Nanobody binding to Zeta toxin

The nanobody covers a largely helical surface of Zeta toxin from Alphaproteobacteria. Exposed phenylalanines and methionines make much of this surface hydrophobic, while loops and charged side chains line its edges.

Target sequence: MAEAAFHLICGSTGAGKSTYAQALASDLGGLYFAIDRWMVTLFWQDSPQPIEFDWTMARIDRCEAMIFETAKQAVSIGVPAILDLGFTKSAHRQKFAKLAAEAQIPVVLHVLDVPVEERWARVEGRNANKGDTYAMEVDRSMFDFVETMWELPDAVEMNALNGLLVRA

Starting nanobody: QVQLQESGGGLVQAGGSLRLSCAASAAISFRYGMGWYRQAPGKERAAAAAASDGGNTYAADSVKGRFTISRDNAKNTVYLQMNSLKPEDTAVYYCAALVDAFFGLFYWGQGTQVTVSS

The predicted pose of the binder on its target:
Amino acid sequence: MAEAAFHLICGSTGAGKSTYAQALASDLGGLYFAIDRWMVTLFWQDSPQPIEFDWTMARIDRCEAMIFETAKQAVSIGVPAILDLGFTKSAHRQKFAKLAAEAQIPVVLHVLDVPVEERWARVEGRNANKGDTYAMEVDRSMFDFVETMWELPDAVEMNALNGLLVRA
Amino acid sequence: QVQLQESGGGLVQAGGSLRLSCAASAAISFRYGMGWYRQAPGKERAAAAAASDGGNTYAADSVKGRFTISRDNAKNTVYLQMNSLKPEDTAVYYCAALVDAFFGLFYWGQGTQVTVSS
């Protein structure tokens, strides 16, 4: 019954986006798109030293473009697409919502709303196992710095994007 | 290479004030997190203050009430107003741009020395 859609996954650092997104893809029989895995597999081994801004952002943009086209194709044949692209800022979510609307593809926004101290505890546990994508260990001050970038969807955005509040 | 240019460091007496500035290239500054890390002698680098383009801010407990971060998006510049300076604020202050929160990608300036004499 549920028609194929783009499922946008958002939440702040340590909210469990990847775990949730993978479970959702399994439950819906959909395709999971994790931009971090694309960047690692396709590009990071070729990164300039030191890392260059223009090089990095161009490749993030390319990954997003290909993920969108592939996700659009999946939906066109009835396969849901689960987009784990960060979606930290409202503008990023709106960009994909507008692209989906132009393609007449429904959007569901999944918002992982986890208390900050629980998220910090999860990040602490992860530091021993996940350093591949960071130049430095994520300590509490970096976690707090990154937290300034998190934009929790407001009621207007939740209504417009068929928002679901997820207590992961 | 990300171009972050700090200015405003120097020597100041305890109780004094300094204002640090960090100008960023137009390509990155207005959409990303901007802020300041500091590294005191013998210590690890730690965030002192940060601000998003959307108005959210952070200040470390050790500097709350004394340091104020602000952004001038028209000039692609972030400022750190440091008041009531203490000798323990002595450090190299690095401008930092968080260009991708999802990947945790930071770009750093060269650093500016702040020295607070007693």
């Amino acid at each position: 019954m549920a028609e194929a859609a783009f499922h946008l996954i958002c939440g702040s650092t340590g909210a469990g986006k990847s775990t949730y997104a993978q479970a959702l893809a399994s439950d819906l029989g959909g395709l999971y798109f994790a931009i971090d895995r694309w960047m690692v597999t396709l590009f990071w081994q070729d990164s300039p030293q030191p890392i260059e801004f223009d090089w990095t952002m161009a490749r993030i943009d390319r990954c997003e473009a290909m993920i969108f086209e592939t996700a659009k194709q999946a939906v066109s044949i009835g396969v849901p697409a689960i987009l784990d692209l960060g979606f930290t800022k409202s503008a990023h979510r709106q960009k994909f919502a507008k692209l989906a609307a132009e393609a007449q593809i429904p959007v569901v926004l999944h918002v992982l709303d986890v208390p900050v101290e629980e998220r910090w505890a999860r990040v602490e546990g992860r530091n021993a196992n996940k350093g591949d994508t960071y130049a430095m260990e994520v300590d509490r001050s970096m976690f707090d710095f990154v937290e300034t970038m998190w934009e929790l969807p407001d009621a207007v955005e939740m209504n417009a994007l068929n928002g679901l509040l997820v207590r992961a | 290479q990300v171009q972050l240019q700090e200015s405003g460091g120097g020597l100041v007496q305890a109780g004094g004030s300094l204002r640090l500035s960090c100008a960023a290239s137009a390509a990155i500054s207005f959409r990303y997190g901007m802020g300041w890390y500091r590294q005191a002698p013998g210590k690890e680098r730690a965030a002192a203050a940060a601000a998003s383009d959307g108005g959210n801010t952070y200040a470390a407990d050790s500097v709350k009430g004394r340091f104020t971060i602000s952004r001038d998006n028209a000039k692609n510049t972030v400022y750190l107003q440091m008041n009531s300076l203490k000798p323990e604020d002595t450090a190299v202050y690095y401008c930092a741009a968080l260009v991708d929160a999802f990947f945790g990608l930071f770009y750093w300036g060269q650093g500016t020395q702040v020295t607070v004499s007693s």

Numbering runs sequentially along each chain and follows no antibody scheme. All structures and rankings here come from computer prediction, not laboratory measurement.

At the start, the binder's CDR1 touches target Phe53, and CDR2 hydrogen-bonds to the backbone at target Thr148 and Trp150. CDR3 spreads over the hydrophobic surface, including target Phe145. Every mutation is in the binder, and each mutant is made from and compared with the best design so far.

1. Asn56Ala with Ala96Leu ranks far lower, and the starting design stays. No reliable binding pose emerges. Alanine cannot make the hydrogen bonds that CDR2's Asn56 forms with the backbone of target Thr148 and Trp150, and leucine may crowd target Phe145, against which Ala96 rests. Either could be responsible.

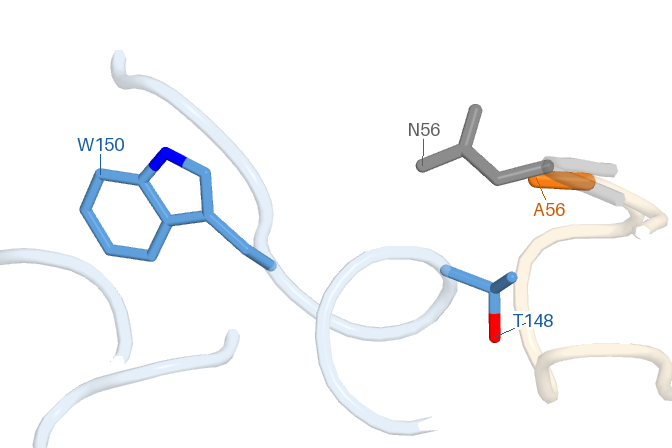
Asn56Ala beside target Thr148 and Trp150, with the old side chain gray, the new one orange and target residues blue. Only one of the repeated predictions is pictured each time, with dashes for its possible hydrogen bonds; the text goes by what most predictions agree on, which may be fewer bonds.

2. Tyr58His, Phe103Gly and Tyr107Trp together rank lower and are dropped. The binder shifts, and position 58 moves from target Asp144 to Thr148. Trp107 hydrogen-bonds to the backbone of target Ile51, but glycine gives up Phe103's packing on target Ile35, Asp36, Met39, Trp44 and Ile60, plausibly the greater effect.

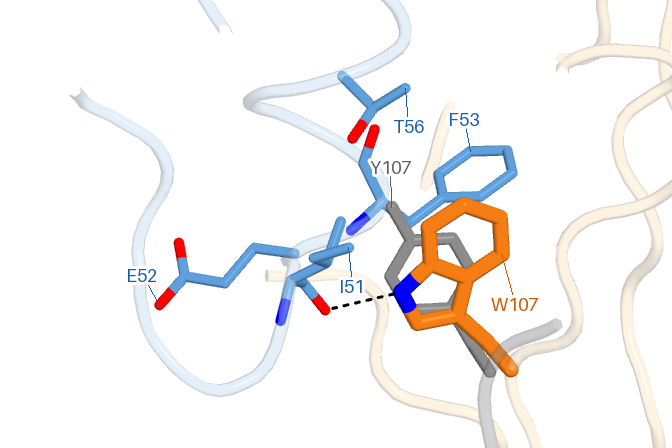
Tyr107Trp with target Ile51, Glu52, Phe53 and Thr56.

3. With Gly35Ala and Phe103Leu, the ranking falls far lower, so neither is kept. The binder has no dependable placement. Gly35 lies just beside target Phe145, where even a methyl group may be too much, and leucine may fill Phe103's hydrophobic site less well.

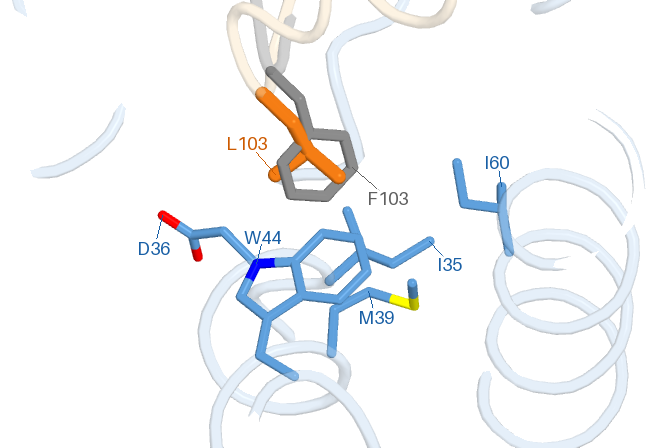
Phe103Leu with target Ile35, Asp36, Met39, Trp44 and Ile60.

4. Gly35Ile and Leu98Val also rank far lower and are discarded. Again the pose is uncertain. Valine shortens a CDR3 side chain that reaches target Phe145, Val146 and Met149, while isoleucine adds bulk near the same Phe145. The shared change at binder position 35 makes crowding a suspect.

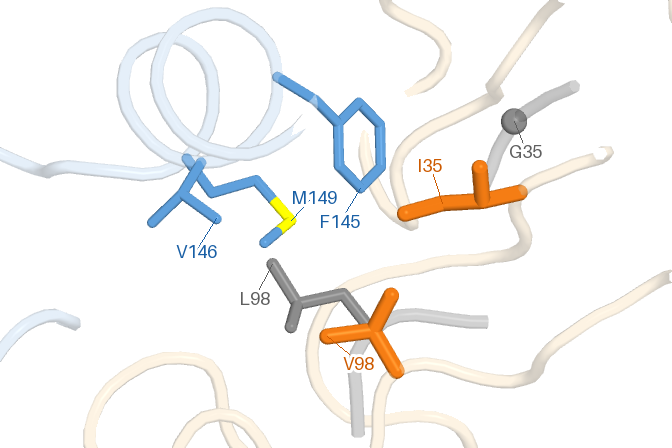
Leu98Val and Gly35Ile near target Phe145, Val146 and Met149.

5. Combining Tyr32Gly, Ala51Ser and Ala96Tyr gives a far lower rank, and the starting design remains. Glycine removes the CDR1 ring that lies on target Phe53, while Ser51 makes only a glancing contact. Tyr96 still meets target Phe145, but binder Tyr37 loses that contact and binder Ser52 loses its bond to target Thr148, suggesting that the larger ring displaces its neighbours.

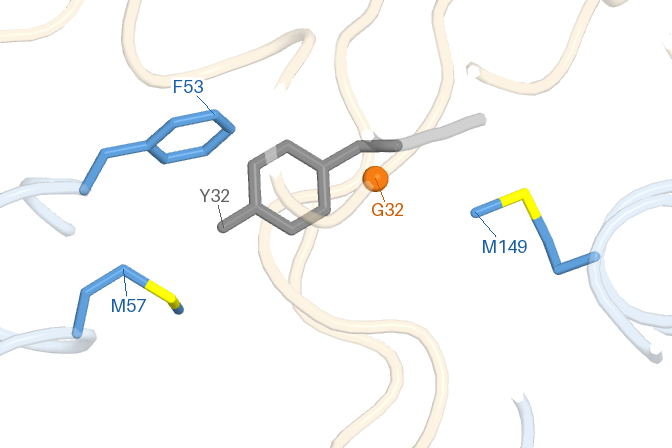
Tyr32Gly with target Phe53, Met57 and Met149.

6. Phe30Asp, Gly33Ala and Ala101Val rank higher, and this mutant becomes the best design so far. In CDR1, a phenylalanine with no stable partner gives way to an aspartate near target Lys89, and Ala33 packs on target Phe145 and Met149, which glycine only grazes. In CDR3, position 101 leaves target Met149 for Met136, Met142 and Val146. Small hydrophobic additions probably fill spare room, although their separate effects are unknown.

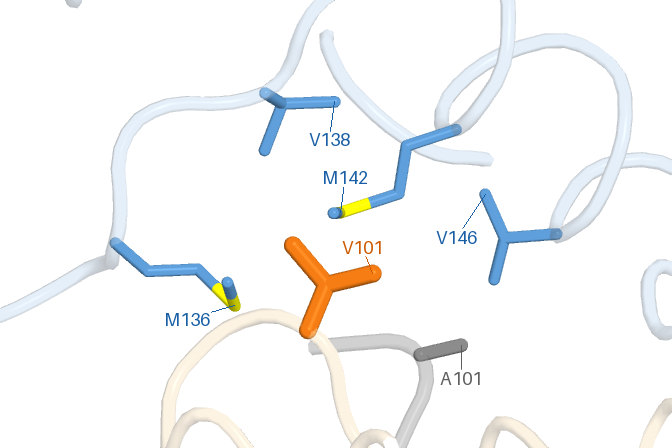
Ala101Val with target Met136, Val138, Met142 and Val146, the old binder overlaid on the new pose.

7. Arg31Gly paired with Tyr58Val ranks far lower and is set aside. No trustworthy pose is found. The binder gives up the arginine that lies against target Met57 and the ring that covers target Asp144, perhaps weakening CDR1 and CDR2 contacts at once.

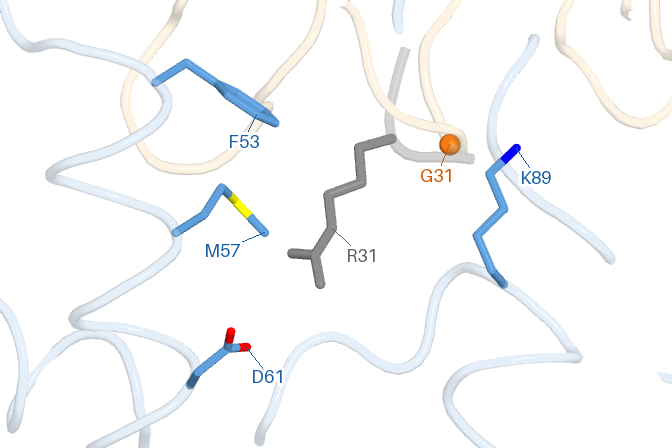
Arg31Gly with target Phe53, Met57, Asp61 and Lys89.

8. Asp53Ser, Leu98Ala and Val99Asn lift the design to a higher rank, and all are carried forward. Ser53 replaces a salt bridge to target Lys89 with a hydrogen bond. Ala98 keeps target Phe145 but releases Val146, and Asn99 leaves target Phe53. The gain may lie elsewhere, as binder Arg31 now forms a salt bridge with target Glu64 and a hydrogen bond with His92. CDR3 also resettles, with Val101 on target Ile35, Asp36 and Ile60, and Phe103 on target Val146.

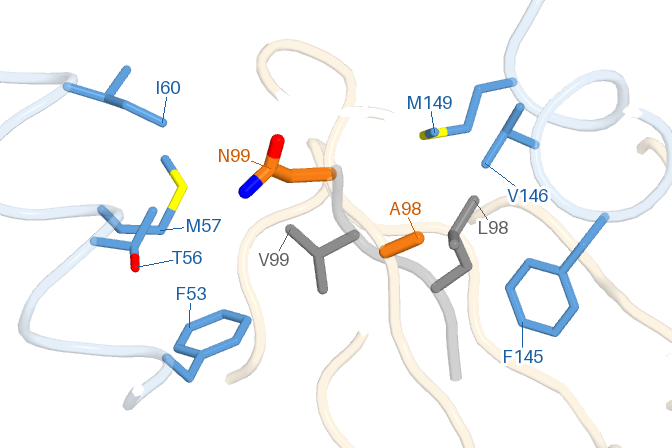
Leu98Ala and Val99Asn among target Phe53, Thr56, Met57, Ile60, Phe145, Val146 and Met149.

9. The mutant with Ser29Pro, Ala98Pro and Val101Gly ranks far lower, leaving mutant 8 in place. Position 29 moves from target Met57 to Phe53, positions 98 and 101 lose steady contact, and binder Ser52 detaches from target Thr148. Proline restricts the backbone and glycine loosens it, so the loops may no longer hold their shape.

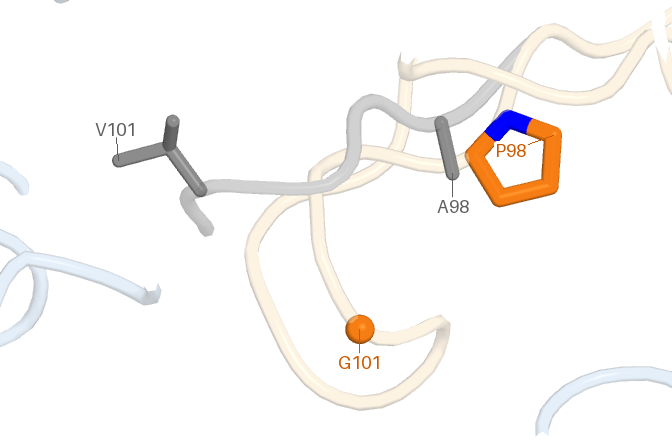
Val101Gly and Ala98Pro, the old binder overlaid on the new pose, with no target residue near enough to draw.

10. A far lower rank follows Tyr58Leu, Ala96Gly and Ala97Leu, and none is retained. Leu58 still touches target Asp144 and Leu97 reaches target Phe53, but Gly96 hardly meets target Phe145. Binder Phe102 and Phe106 also lose contacts, which suggests that changes at the base of CDR3 disturb the rest of the loop.

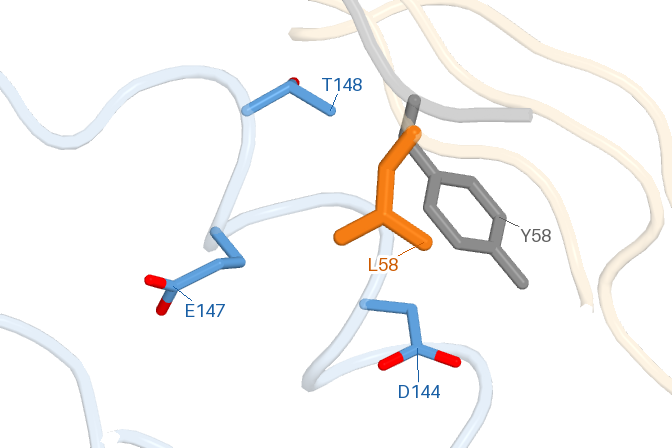
Tyr58Leu with target Asp144, Glu147 and Thr148.

11. Ser52Gly, Tyr58Phe and Leu105Ile leave the ranking about level, so mutant 8 stays. Gly52 bonds to target Thr148 through its backbone, although binder Asn56 loses its own bond there. Phe58 still covers target Asp144, and Ile105 keeps leucine's partners, target Trp44, Ile51 and Met136. Preserving most contacts probably explains the tolerance.

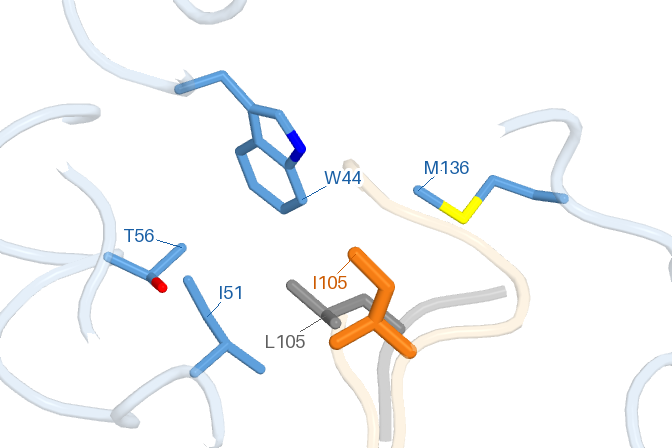
Leu105Ile with target Trp44, Ile51, Thr56 and Met136.

12. Ala50Trp, Ser52Trp and Tyr58Thr rank far lower and are not kept. Position 50 moves from target Phe145 to Asp144, Trp52 lacks serine's hydrogen bond to target Thr148, and Thr58 scarcely reaches the target. Two large rings probably cannot fit where CDR2 lies close against this helix.

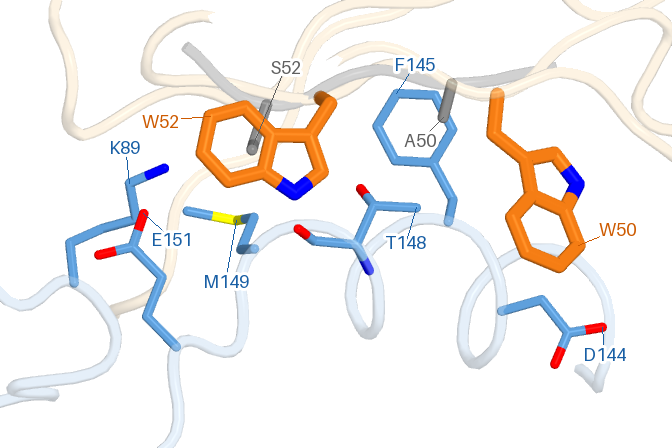
Ser52Trp and Ala50Trp near target Lys89, Asp144, Phe145, Thr148, Met149 and Glu151.

13. Tyr58Phe with Phe103Pro ranks higher and becomes the best design so far. Phe58 keeps the contact with target Asp144. Pro103 adds target Thr13 and Val138 to the existing Val146 contact, and binder Asp100 gains a hydrogen bond to target Thr88. A compact, rigid residue may suit the resettled CDR3, though proline is never tried alone.

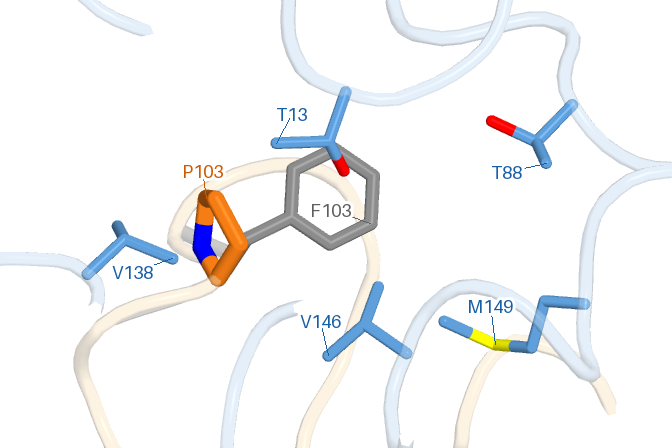
Phe103Pro with target Thr13, Thr88, Val138, Val146 and Met149.

14. Tyr32Phe and Phe106Ile make little difference to the rank, and mutant 13 stays. Phe32 preserves packing on target Phe53 and Met57, so the hydroxyl appears dispensable. Ile106 holds target Met142 but loses Phe145 and Val146, and the contacts do not explain why this costs so little.

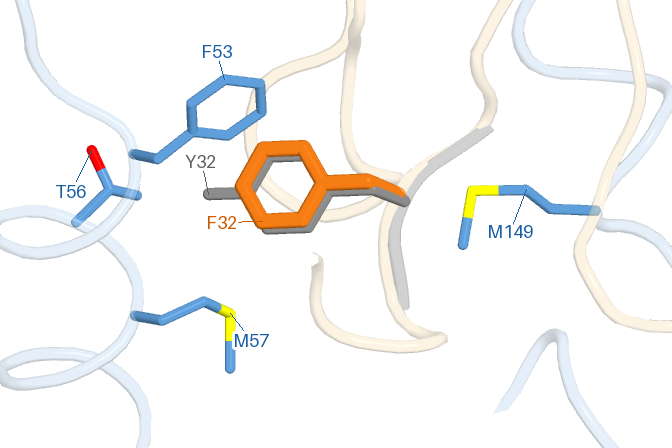
Tyr32Phe with target Phe53, Thr56, Met57 and Met149.

15. Together, Arg31Met, Gly35Val and Asn56Ile rank far lower and are dropped. The prediction finds no convincing pose. Hydrophobic side chains cannot reproduce Arg31's polar links to target Glu64 and His92, or Asn56's bonds to the target backbone. Valine also adds bulk near target Phe145, so the cause cannot be singled out.

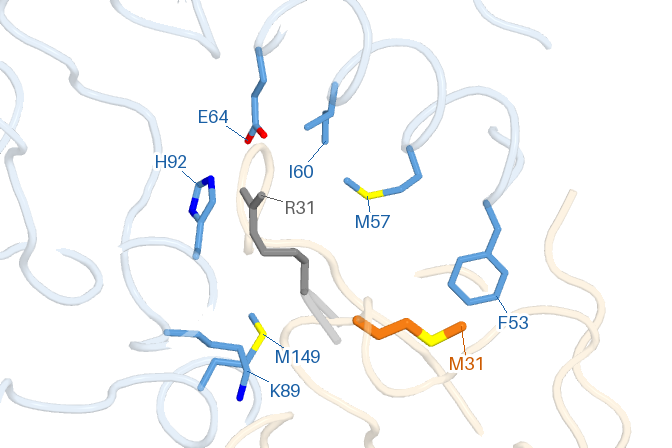
Arg31Met with target Met57, Ile60, Glu64, Lys89 and His92, the mutant overlaid on the earlier pose.

16. Ala33Met, Gly35Arg and Ala51Ser yield a far lower rank, and mutant 13 remains. Met33 and Arg35 both pack on target Phe145, while Ser51 has no lasting contact. However, binder Val2 and Ile28 lose target Phe53, and binder Ser29 loses target Met57. The longer side chains may push the binder out of position.

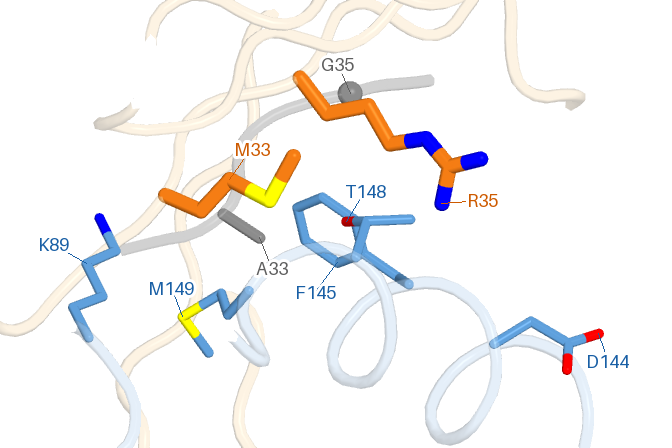
Ala33Met and Gly35Arg near target Lys89, Asp144, Phe145, Thr148 and Met149.

17. Asp30Gln, Arg31Leu and Ala33Val rank lower and are not adopted. Val33 adds contact with target Val146, but position 30 leaves target Lys89 for Met57, and Leu31 lies on target Phe53 without arginine's links to Glu64 and His92. Binder Val2 and Leu4 lose target Phe53. The added packing apparently does not offset these losses.

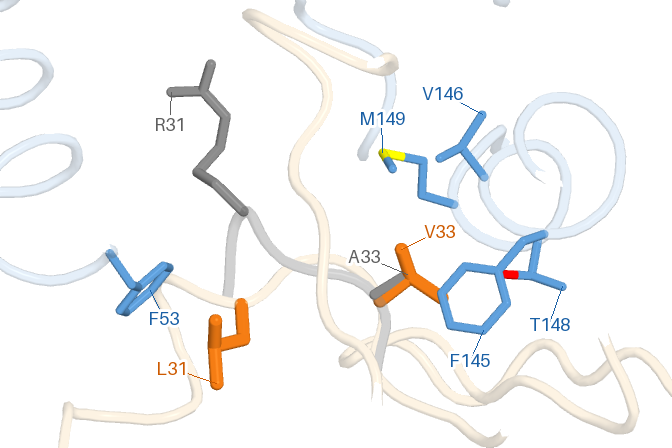
Arg31Leu and Ala33Val with target Phe53, Phe145, Val146, Thr148 and Met149, the old binder overlaid on the new pose.

The best design overall is mutant 13, which ranks far higher than the start and has a confidently predicted interface. It carries Phe30Asp, Gly33Ala, Asp53Ser, Tyr58Phe, Leu98Ala, Val99Asn, Ala101Val and Phe103Pro.

Final nanobody: QVQLQESGGGLVQAGGSLRLSCAASAAISDRYAMGWYRQAPGKERAAAAAASSGGNTFAADSVKGRFTISRDNAKNTVYLQMNSLKPEDTAVYYCAAANDVFPGLFYWGQGTQVTVSS

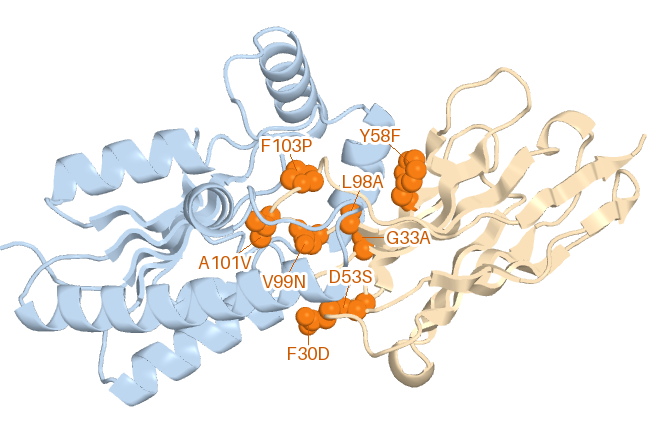
The final complex, with the target pale blue, the binder pale orange and side chains that differ from the start as orange spheres.

The predictions favor a close fit around target Phe145, with alanines at binder positions 33, 50, 96 and 98 and glycine at 35. Around target Phe53, they favor a hydrophobic cluster that includes an aromatic ring at binder position 32. In CDR3, the preferred arrangement has compact Val101 and Pro103, with Phe102 and Leu105 on target Trp44 and its neighbours.

At the edges, the favored binder pairs Arg31 with target Glu64 and His92, Asn56 with the backbone of target Thr148 and Trp150, and tyrosine or phenylalanine at 58 with target Asp144. Because mutations always come in groups, these preferences remain inferences. The predictions argue against any side chain at binder position 35, bulk at 50, 52 or 96, and trading the polar anchors for hydrophobic residues.